The target was PTS sugar transporter subunit IIA from an unclassified Enterococcus.

Target sequence: MNKKIAIVTHGNLATGFESALKVLIGNQPDVELTAIPAYLEDNQDWKESLRDFFGTIDEEKLNIVFTDIYGGSVNQNTFVEYNEKPMTIITGINLPILMEILLTQFETVAEFTRGLAVIVENSRNQLKISKVEETEDDFFD

Starting nanobody (VHH), numbered sequentially like the target: DVQLQASGGGSVQAGGSLRLSCVASQNILSFWSMGWYRQVPGSQRERVALISLFAIHYAGSVEGRFTISRDNAKNSIYLQMNNLKPEDSAVYYCRARGRGIYWGQGTQVTVSS

The predicted pose of the binder on its target:
């Protein structure tokens, strides 16, 4: 399935993730990515951008919203806009979960939903004390 | 320039087994995911199996019969195909995904009844 994705964060963390993804994985032809930085002092209304994203949810796509802090105001505002639309909200994100989801072709929403718990668990395991061990997996570029 | 070389196709009777191999020209850890796709004439390529760092995915039609694996030392992925059926007959393509999407040449699998 093609993916329709928003990254919504406090400040420029969203555009920082977008920048890092461009370096790491380039432009993916099956991914529509929107970065929404919240609470910037410029005249950009991030809540309007979030509403616009929810207004363009595509039932033929895998629709996902990523947020920074679990239970934070950004995460809570995604639920205010949530109207039982066919989408998934994932919070407390890191680069590994973004890369896994953006680079995986899921055939159906059901396949994605079934696999999501394992993906989340493996992404949490990427937050670790970095050690040099002979049995560690190779690092990603 | 990424090159993927698929091999191990051939003809087999129904119920038989084949093992496909795909060798990459560079370290396969440069790719977040690799996998196998197949195509019959007049149809779209369909996903057969994917392996990423976090997960393995199978098409429902091959689950329990096919096994994808990765060998980092040989820069290779494999598809072990057991209990083959005539409907598994296709050209099988290796695919790698990272900054780009890269395809190998096809290898023909033919399963006779």
């Amino acid at each position: 399935m093609n993916k329709k994705i928003a990254i919504v964060t406090h400040g420029n963390l969203a555009t920082g993730f977008e920048s890092a993804l461009k370096v790491l994985i380039g432009n993916q032809p099956d991914v529509e990515l929107t970065a929404i930085p919240a609470y910037l002092e410029d005249n950009q209304d991030w809540k309007e951008s979030l509403r616009d994203f929810f207004g363009t949810i595509d039932e033929e796509k895998l629709n996902i919203v990523f947020t920074d802090i679990y239970g934070g105001s950004v995460n809570q505002n995604t639920f205010v806009e949530y109207n039982e639309k066919p989408m998934t909200i994932i919070t407390g994100i890191n680069l590994p979960i973004l890369m896994e989801i953006l680079l995986t072709q899921f055939e159906t929403v059901a396949e994605f939903t079934r696999g999501l718990a394992v993906i989340v668990e493996n992404s949490r395991n990427q937050l670790k004390i970095s050690k040099v061990e002979e049995t560690e997996d190779d690092f990603f570029d | 320039d990424v090159q993927l070389q698929a091999s191990g196709g051939g003809s087999v009777q129904a119920g038989g087994s084949l093992r496909l191999s795909c060798v990459a020209s560079q370290n396969i850890l440069s790719f977040w995911s690799m996998g196998w796709y197949r195509q019959v004439p007049g149809s779209q390529r369909e996903r057969v199996a994917l392996i990423s760092l976090f997960a393995i995915h199978y098409a429902g039609s091959v689950e329990g019969r096919f096994t994808i694996s990765r060998d980092n030392a040989k820069n290779s992925i494999y598809l072990q195909m057991n209990n083959l059926k005539p409907e598994d007959s296709a050209v099988y393509y290796c695919r790698a995904r990272g900054r780009g999407i890269y395809w190998g040449q096809g290898t023909q699998v033919t399963v006779s009844s």

All structures here were predicted, and the binding outcomes were computed from their interfaces rather than measured.

## Variant 1: position 29

The prediction was that p.Leu29Met, in the binder's CDR1, strengthened binding relative to the starting design. Leu29 had rested against target Asp138, whereas methionine found no lasting partner, and binder Arg95 lost its hydrogen bond to target Gln105. These contacts did not explain the gain. The variant became the current lead.

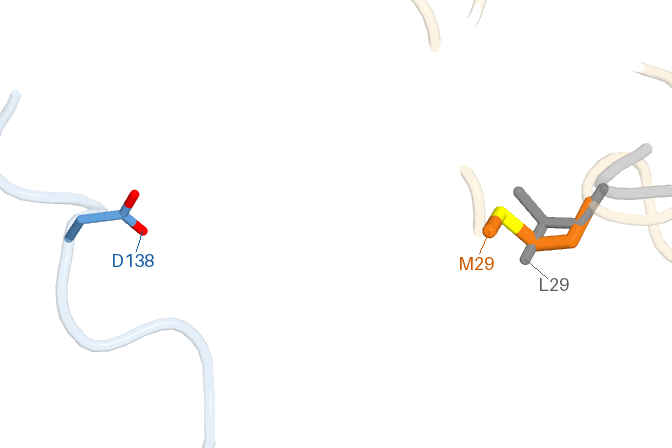
Binder mutation p.Leu29Met with target Asp138, showing the old side chain in gray, the new one in orange and the target in blue. In every panel, a dashed line is a polar contact in that particular model; the discussion ignores those that don't recur across predictions.

## Variant 2: positions 54 and 99

The variant with p.Phe54Gln in CDR2 and p.Arg99Tyr in CDR3 was predicted to be strongly affinity-lowering. In the current lead, Phe54 lay against target Pro96, Glu100, Asn122, Ser123 and Gln126, with its backbone hydrogen-bonded to Asn122. Binder Arg99 hydrogen-bonded to the backbone of target Lys22 and Val23 and touched Ile25.

The variant could not be placed reliably on the target. Glutamine lacks a broad hydrophobic face, and tyrosine cannot reproduce arginine's spread of hydrogen-bond donors, so either mutation may have contributed. Both were dropped.

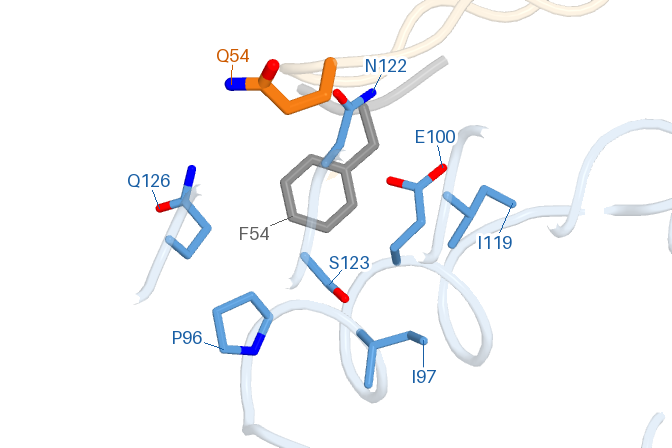
Binder mutation p.Phe54Gln, laid onto the earlier design's pose, with target Pro96, Glu100, Asn122, Ser123 and Gln126 among the residues drawn.

## Variant 3: positions 32 and 54

With p.Trp32Phe in CDR1 and p.Phe54Trp in CDR2, binding was expected to be far poorer than for the current lead. Trp32 had covered target Pro96, Met99, Glu100 and Leu103 and donated a hydrogen bond to Glu100, which phenylalanine cannot do. At position 54, tryptophan may have been too bulky for the space between two target helices. No dependable binding mode emerged to test either idea, and the aromatic swap was discarded.

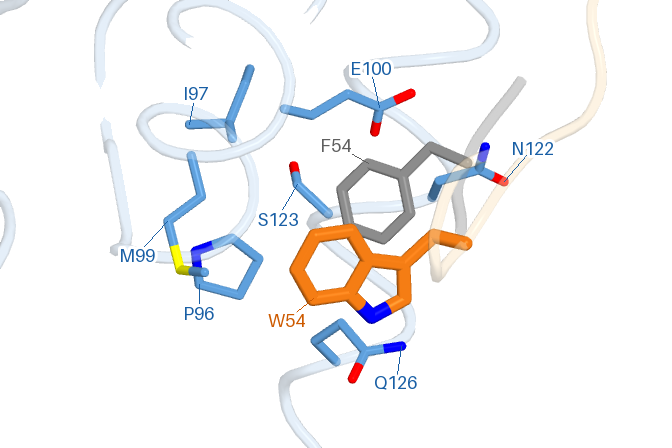
Binder mutation p.Phe54Trp with target residues including Pro96, Met99, Glu100, Asn122 and Gln126.

## Variant 4: positions 29 and 57

As for p.Met29Arg with p.His57Phe, the modelled binder held the target more tightly than the current lead. Neither residue at position 29 made a stable target contact. In CDR2, His57 had touched target Phe106, and phenylalanine kept that contact while also reaching Glu111. Binder Ile101 lost contact with target Pro29.

A less polar ring plausibly suited the aromatic target residue Phe106, although the two mutations were not tested separately. Both were carried forward in the new lead.

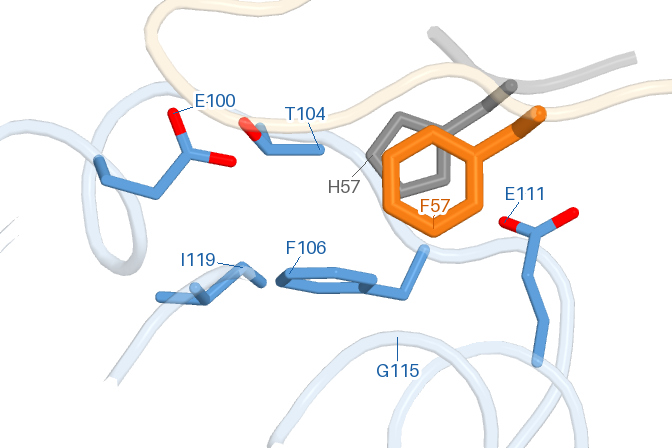
Binder mutation p.His57Phe with target residues including Thr104, Phe106, Glu111 and Gly115.

## Variant 5: positions 53 and 57

In the prediction, the variant with p.Leu53Gln and p.Phe57Asn, both in CDR2, seemed to bind much less strongly than the current lead. Leu53 had sat against target Met99 and Glu100, with a backbone hydrogen bond to the latter, while Phe57 met target Phe106 and Glu111. The variant's position on the target was too uncertain to assign contacts. Replacing two hydrophobic side chains with polar amides probably removed too much nonpolar packing, and neither was kept.

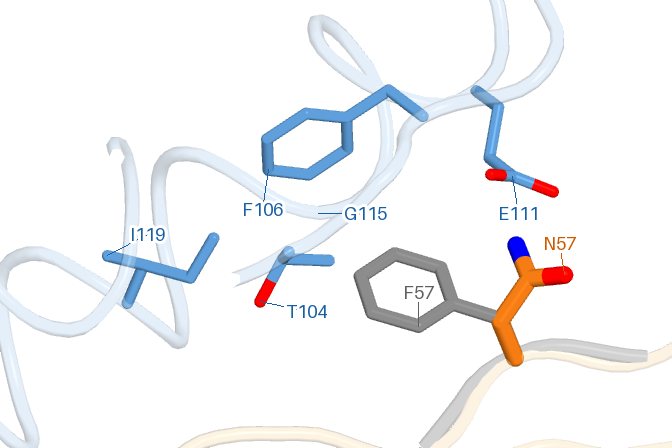
Binder mutation p.Phe57Asn, laid onto the earlier design's pose, with target Thr104, Phe106, Glu111, Gly115 and Ile119.

## Variant 6: positions 53 and 97

The computed result was that p.Leu53Tyr with p.Arg97Gln strengthened binding. Tyr53 gave up leucine's contacts with target Met99 and Glu100 and lay against Phe139 and Phe140 in the target's C-terminal tail. In CDR3, Gln97 kept arginine's hydrogen bond to target Gln28 and exchanged a bond to the backbone of target Leu103 for packing against that residue. Binder Leu50 and Ile101 regained contact with target Thr104 and Pro29, respectively.

Aromatic packing on the tail may have helped, as may a neutral residue that still bonded to Gln28, but their shares could not be separated. This variant became the current lead.

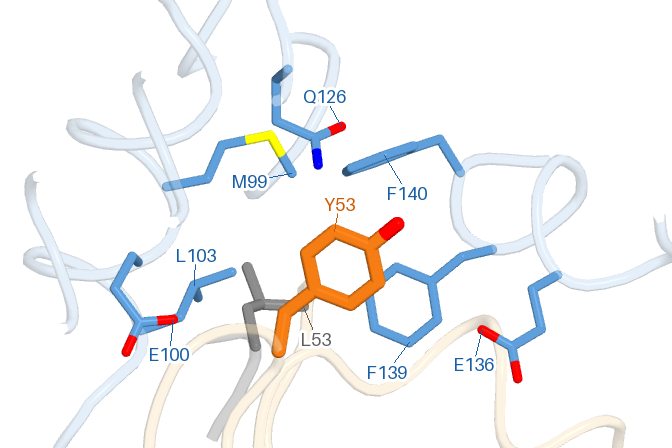
Binder mutation p.Leu53Tyr with target residues including Met99, Glu100, Phe139 and Phe140.

## Variant 7: positions 29 and 99

The combination of p.Arg29Glu and p.Arg99Gly was classed as affinity-lowering in the prediction. In the current lead, Arg29 now touched target Asp138 and Phe139, and Arg99 still engaged target Lys22, Val23 and Ile25. Neither replacement held a target contact, and the binder shifted. Its Tyr53 gained a backbone bond to target Glu100, but its Trp32, Ser33 and Leu50 lost contacts with target Phe140, Leu103 and Thr104, respectively.

Glutamate may have been repelled by the acidic tail, and glycine had no side chain to anchor CDR3. Both arginines were retained.

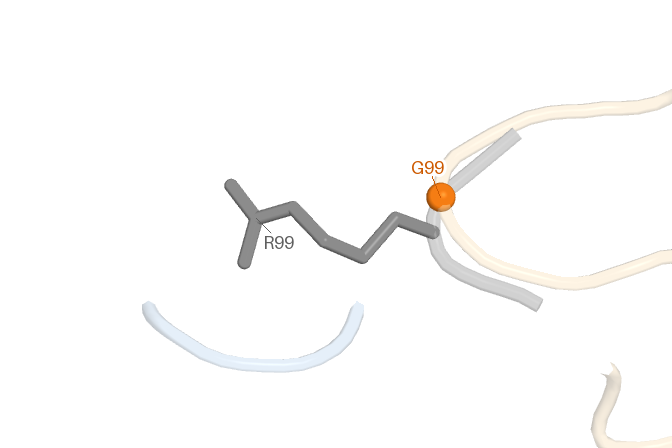
Binder mutation p.Arg99Gly, with the old binder laid onto the new pose and no target residue close enough to draw.

## Variant 8: positions 29 and 54

When p.Arg29Leu and p.Phe54Gln were made, predicted binding was poorer than for the current lead. Leu29 touched target Asp138 but not Phe139. Gln54 kept a backbone bond to target Glu100 and contact with Asn122, but lost the backbone bond to Asn122 and the packing against Pro96, Glu100, Ser123 and Gln126. Binder Trp32 also let go of target Met99 and Glu100.

New contacts from binder Phe31 to target Ile25, Met99 and Leu103 evidently did not compensate. Losing the ring at position 54 was a plausible cause, and the lead stayed unchanged.

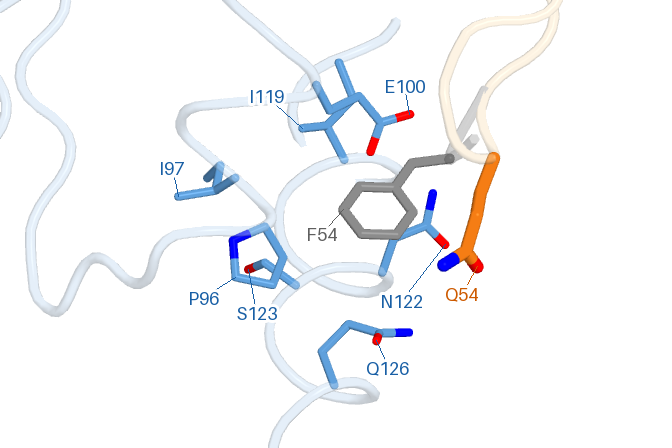
Binder mutation p.Phe54Gln with target residues including Pro96, Glu100, Asn122, Ser123 and Gln126.

## Variant 9: positions 50 and 98

For p.Leu50Tyr in CDR2 with p.Gly98Asn in CDR3, the modelled grip on the target was looser than the current lead's. Tyr50 kept leucine's contact with target Thr104, added one with Gln105 and hydrogen-bonded to the backbone of Leu103 and Gln105. Asn98, however, only grazed target Gln28 and Leu103, without glycine's backbone bond to Gln28. Binder Ser33, Phe57 and Ile101 each lost an interaction, while Tyr53 gained one.

The larger side chains may have disturbed the surrounding fit, offsetting the new hydrogen bonds. Neither was adopted.

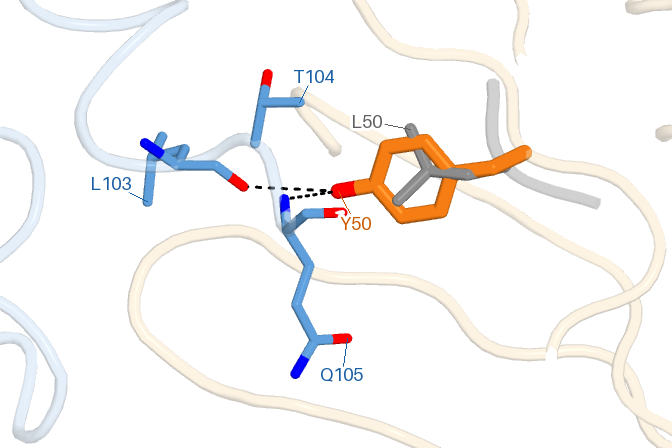
Binder mutation p.Leu50Tyr with target Leu103, Thr104 and Gln105.

## Variant 10: position 55

The p.Ala55Trp variant appeared, by prediction, to bind less strongly than the current lead. This CDR2 alanine had only brushed target Glu100 and Ile119, whereas tryptophan spread over Thr104, Phe106, Glu111, Gly115 and Ile119. Binder Arg29 and Tyr53 also gained contacts with the target's tail.

However, binder Phe57 lost target Phe106 and Gly115, and binder Arg99 lost its bond to target Lys22. Tryptophan apparently competed for a patch that Phe57 already occupied, so its extra contacts came at a neighbour's expense. Alanine was retained.

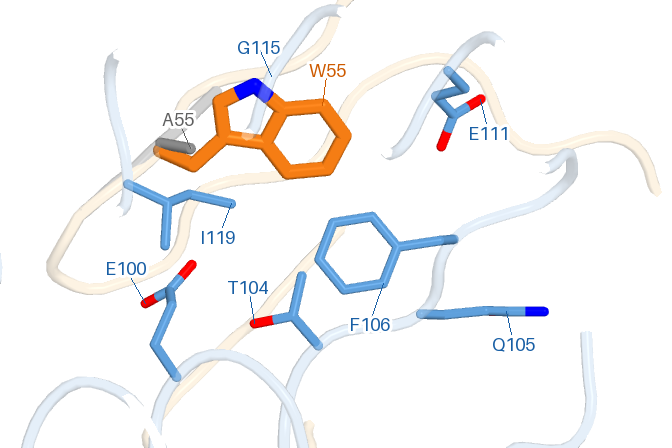
Binder mutation p.Ala55Trp with target residues including Thr104, Phe106, Glu111, Gly115 and Ile119.

## Variant 11: positions 33 and 54

The expectation from modelling was that p.Ser33Thr with p.Phe54Asp weakened binding greatly. Ser33, in CDR1, had hydrogen-bonded to the backbone of target Leu103, and Phe54 had filled its site between target Pro96 and Gln126. No trustworthy arrangement of the complex was obtained. Aspartate would have replaced the ring with a negative charge beside target Glu100, and threonine's extra methyl group might have added crowding. Both mutations were dropped.

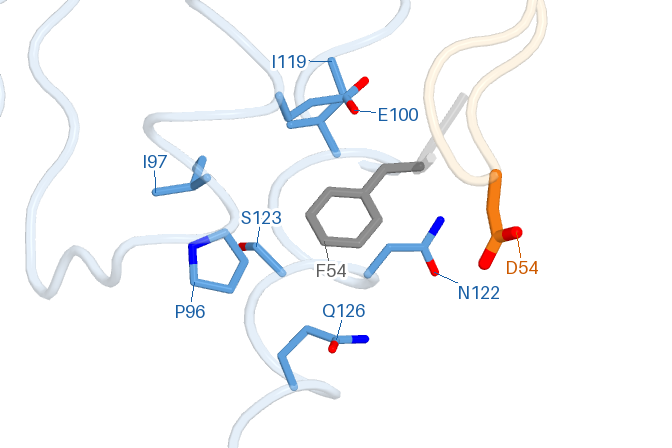
Binder mutation p.Phe54Asp, laid onto the earlier design's pose, with target residues including Pro96, Glu100, Asn122 and Gln126.

## Variant 12: positions 54 and 101

The pairing of p.Phe54Ile and p.Ile101Leu was computed to be strongly affinity-lowering. Ile54 still touched target Pro96, Glu100, Ser123 and Gln126 and kept the backbone bond to Asn122, but lost the packing against Asn122 and the backbone bond to Glu100. In CDR3, Leu101 did not maintain isoleucine's contact with target Pro29. Binder Ser33, Arg47 and Leu50 also lost interactions, although Trp32 gained target Pro96.

Both swaps preserved hydrophobicity, suggesting that shape mattered at one or both sites. The current lead was kept.

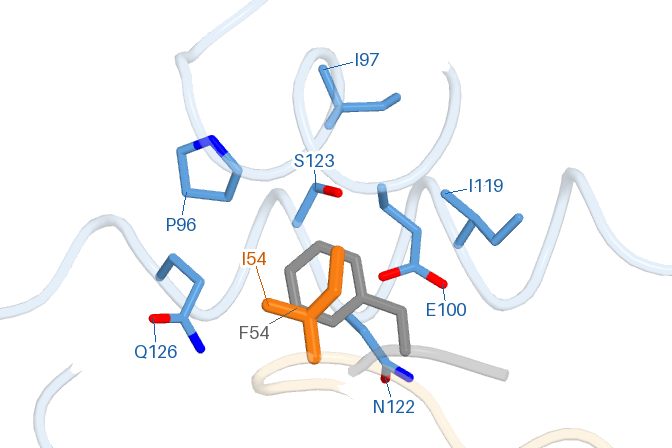
Binder mutation p.Phe54Ile with target residues including Pro96, Glu100, Asn122, Ser123 and Gln126.

## Variant 13: positions 50 and 97

With p.Leu50Ser and p.Gln97Met in place, binding was predicted to be much poorer than for the current lead. Serine lost leucine's contact with target Thr104, probably because it was too short. Methionine still lay against target Leu103 but had no amide to hydrogen-bond to Gln28. Binder Trp32 picked up target Pro96 and binder Phe57 picked up target Thr104, which apparently did not make up for these losses. Neither mutation was carried forward.

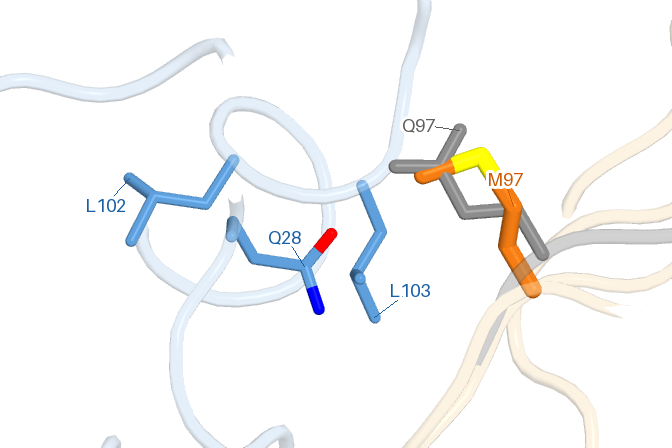
Binder mutation p.Gln97Met with target Gln28, Leu102 and Leu103.

## Variant 14: positions 33 and 53

As for p.Ser33Ala with p.Tyr53Arg, the binder was modelled to hold the target about as tightly as the current lead. Alanine lost serine's hydrogen bond and made only glancing contact with target Leu103. Arg53 left target Phe139 and Phe140 and hydrogen-bonded to Gln126 instead, while binder Ala55 settled against target Ile119.

The new interactions may have balanced the old, suggesting that neither the Ser33 hydroxyl nor the Tyr53 ring was indispensable. The lead did not change.

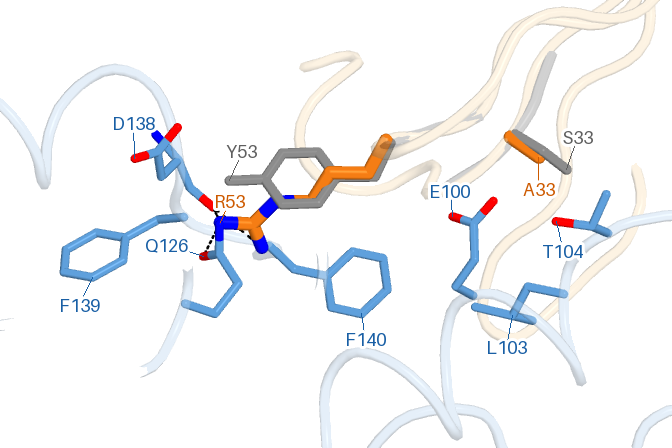
Binder mutations p.Tyr53Arg and p.Ser33Ala with target residues including Leu103, Gln126, Phe139 and Phe140.

## Variant 15: positions 30 and 52

The variant with p.Ser30Arg in CDR1 and p.Ser52Gln in CDR2 seemed, in the prediction, to bind far less strongly than the current lead. Ser30 had only skimmed target Phe139, while Ser52 hydrogen-bonded to target Glu100. The variant had no convincing placement on the target. Glutamine may have been too long for serine's short-range bond, though a contribution from arginine could not be excluded. Both serines were retained.

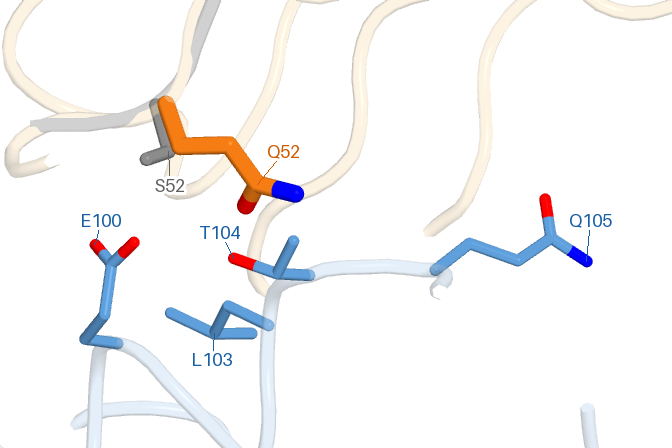
Binder mutation p.Ser52Gln, laid onto the earlier design's pose, with target Glu100, Leu103, Thr104 and Gln105.

## Final design

The best design overall was variant 6, which differed from the start by p.Leu29Arg, p.Leu53Tyr, p.His57Phe and p.Arg97Gln. Its interface was modelled with confidence, and its predicted binding was far better than the starting design's.

Final sequence: DVQLQASGGGSVQAGGSLRLSCVASQNIRSFWSMGWYRQVPGSQRERVALISYFAIFYAGSVEGRFTISRDNAKNSIYLQMNNLKPEDSAVYYCRAQGRGIYWGQGTQVTVSS

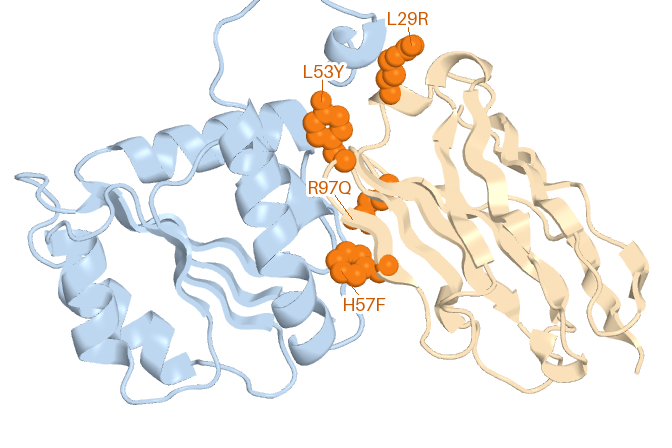
The final complex, with the target in pale blue, the binder in pale orange and side chains that differ from the start as orange spheres.

## What the predictions favored

The predictions favored an aromatic core on the target's helices, with binder Trp32 over target Met99, Glu100 and Leu103, and binder Phe54 between target Pro96 and Gln126. Every variant that replaced Phe54 fared worse, although each also carried a second mutation. Around this core, the preferred binder residues were a hydrophobic Phe57 at target Phe106, Leu50 at target Thr104, a short hydrogen-bonding Ser52 at target Glu100, and a small Ala55 that left room for Phe57.

In CDR3, the models favored Gln97 and Gly98 bonding to target Gln28, Arg99 bonding to the backbone of target Lys22 and Val23, and Ile101 against target Pro29. The binder's framework Arg47 formed a salt bridge with target Glu111 but was never varied. Binder Arg29 and Tyr53 met the target's acidic, phenylalanine-bearing tail, with some latitude at position 53, and at 33.

The predictions argued against acidic residues near target Glu100 or the tail, small polar replacements for hydrophobic contacts, and added bulk that displaced existing interactions.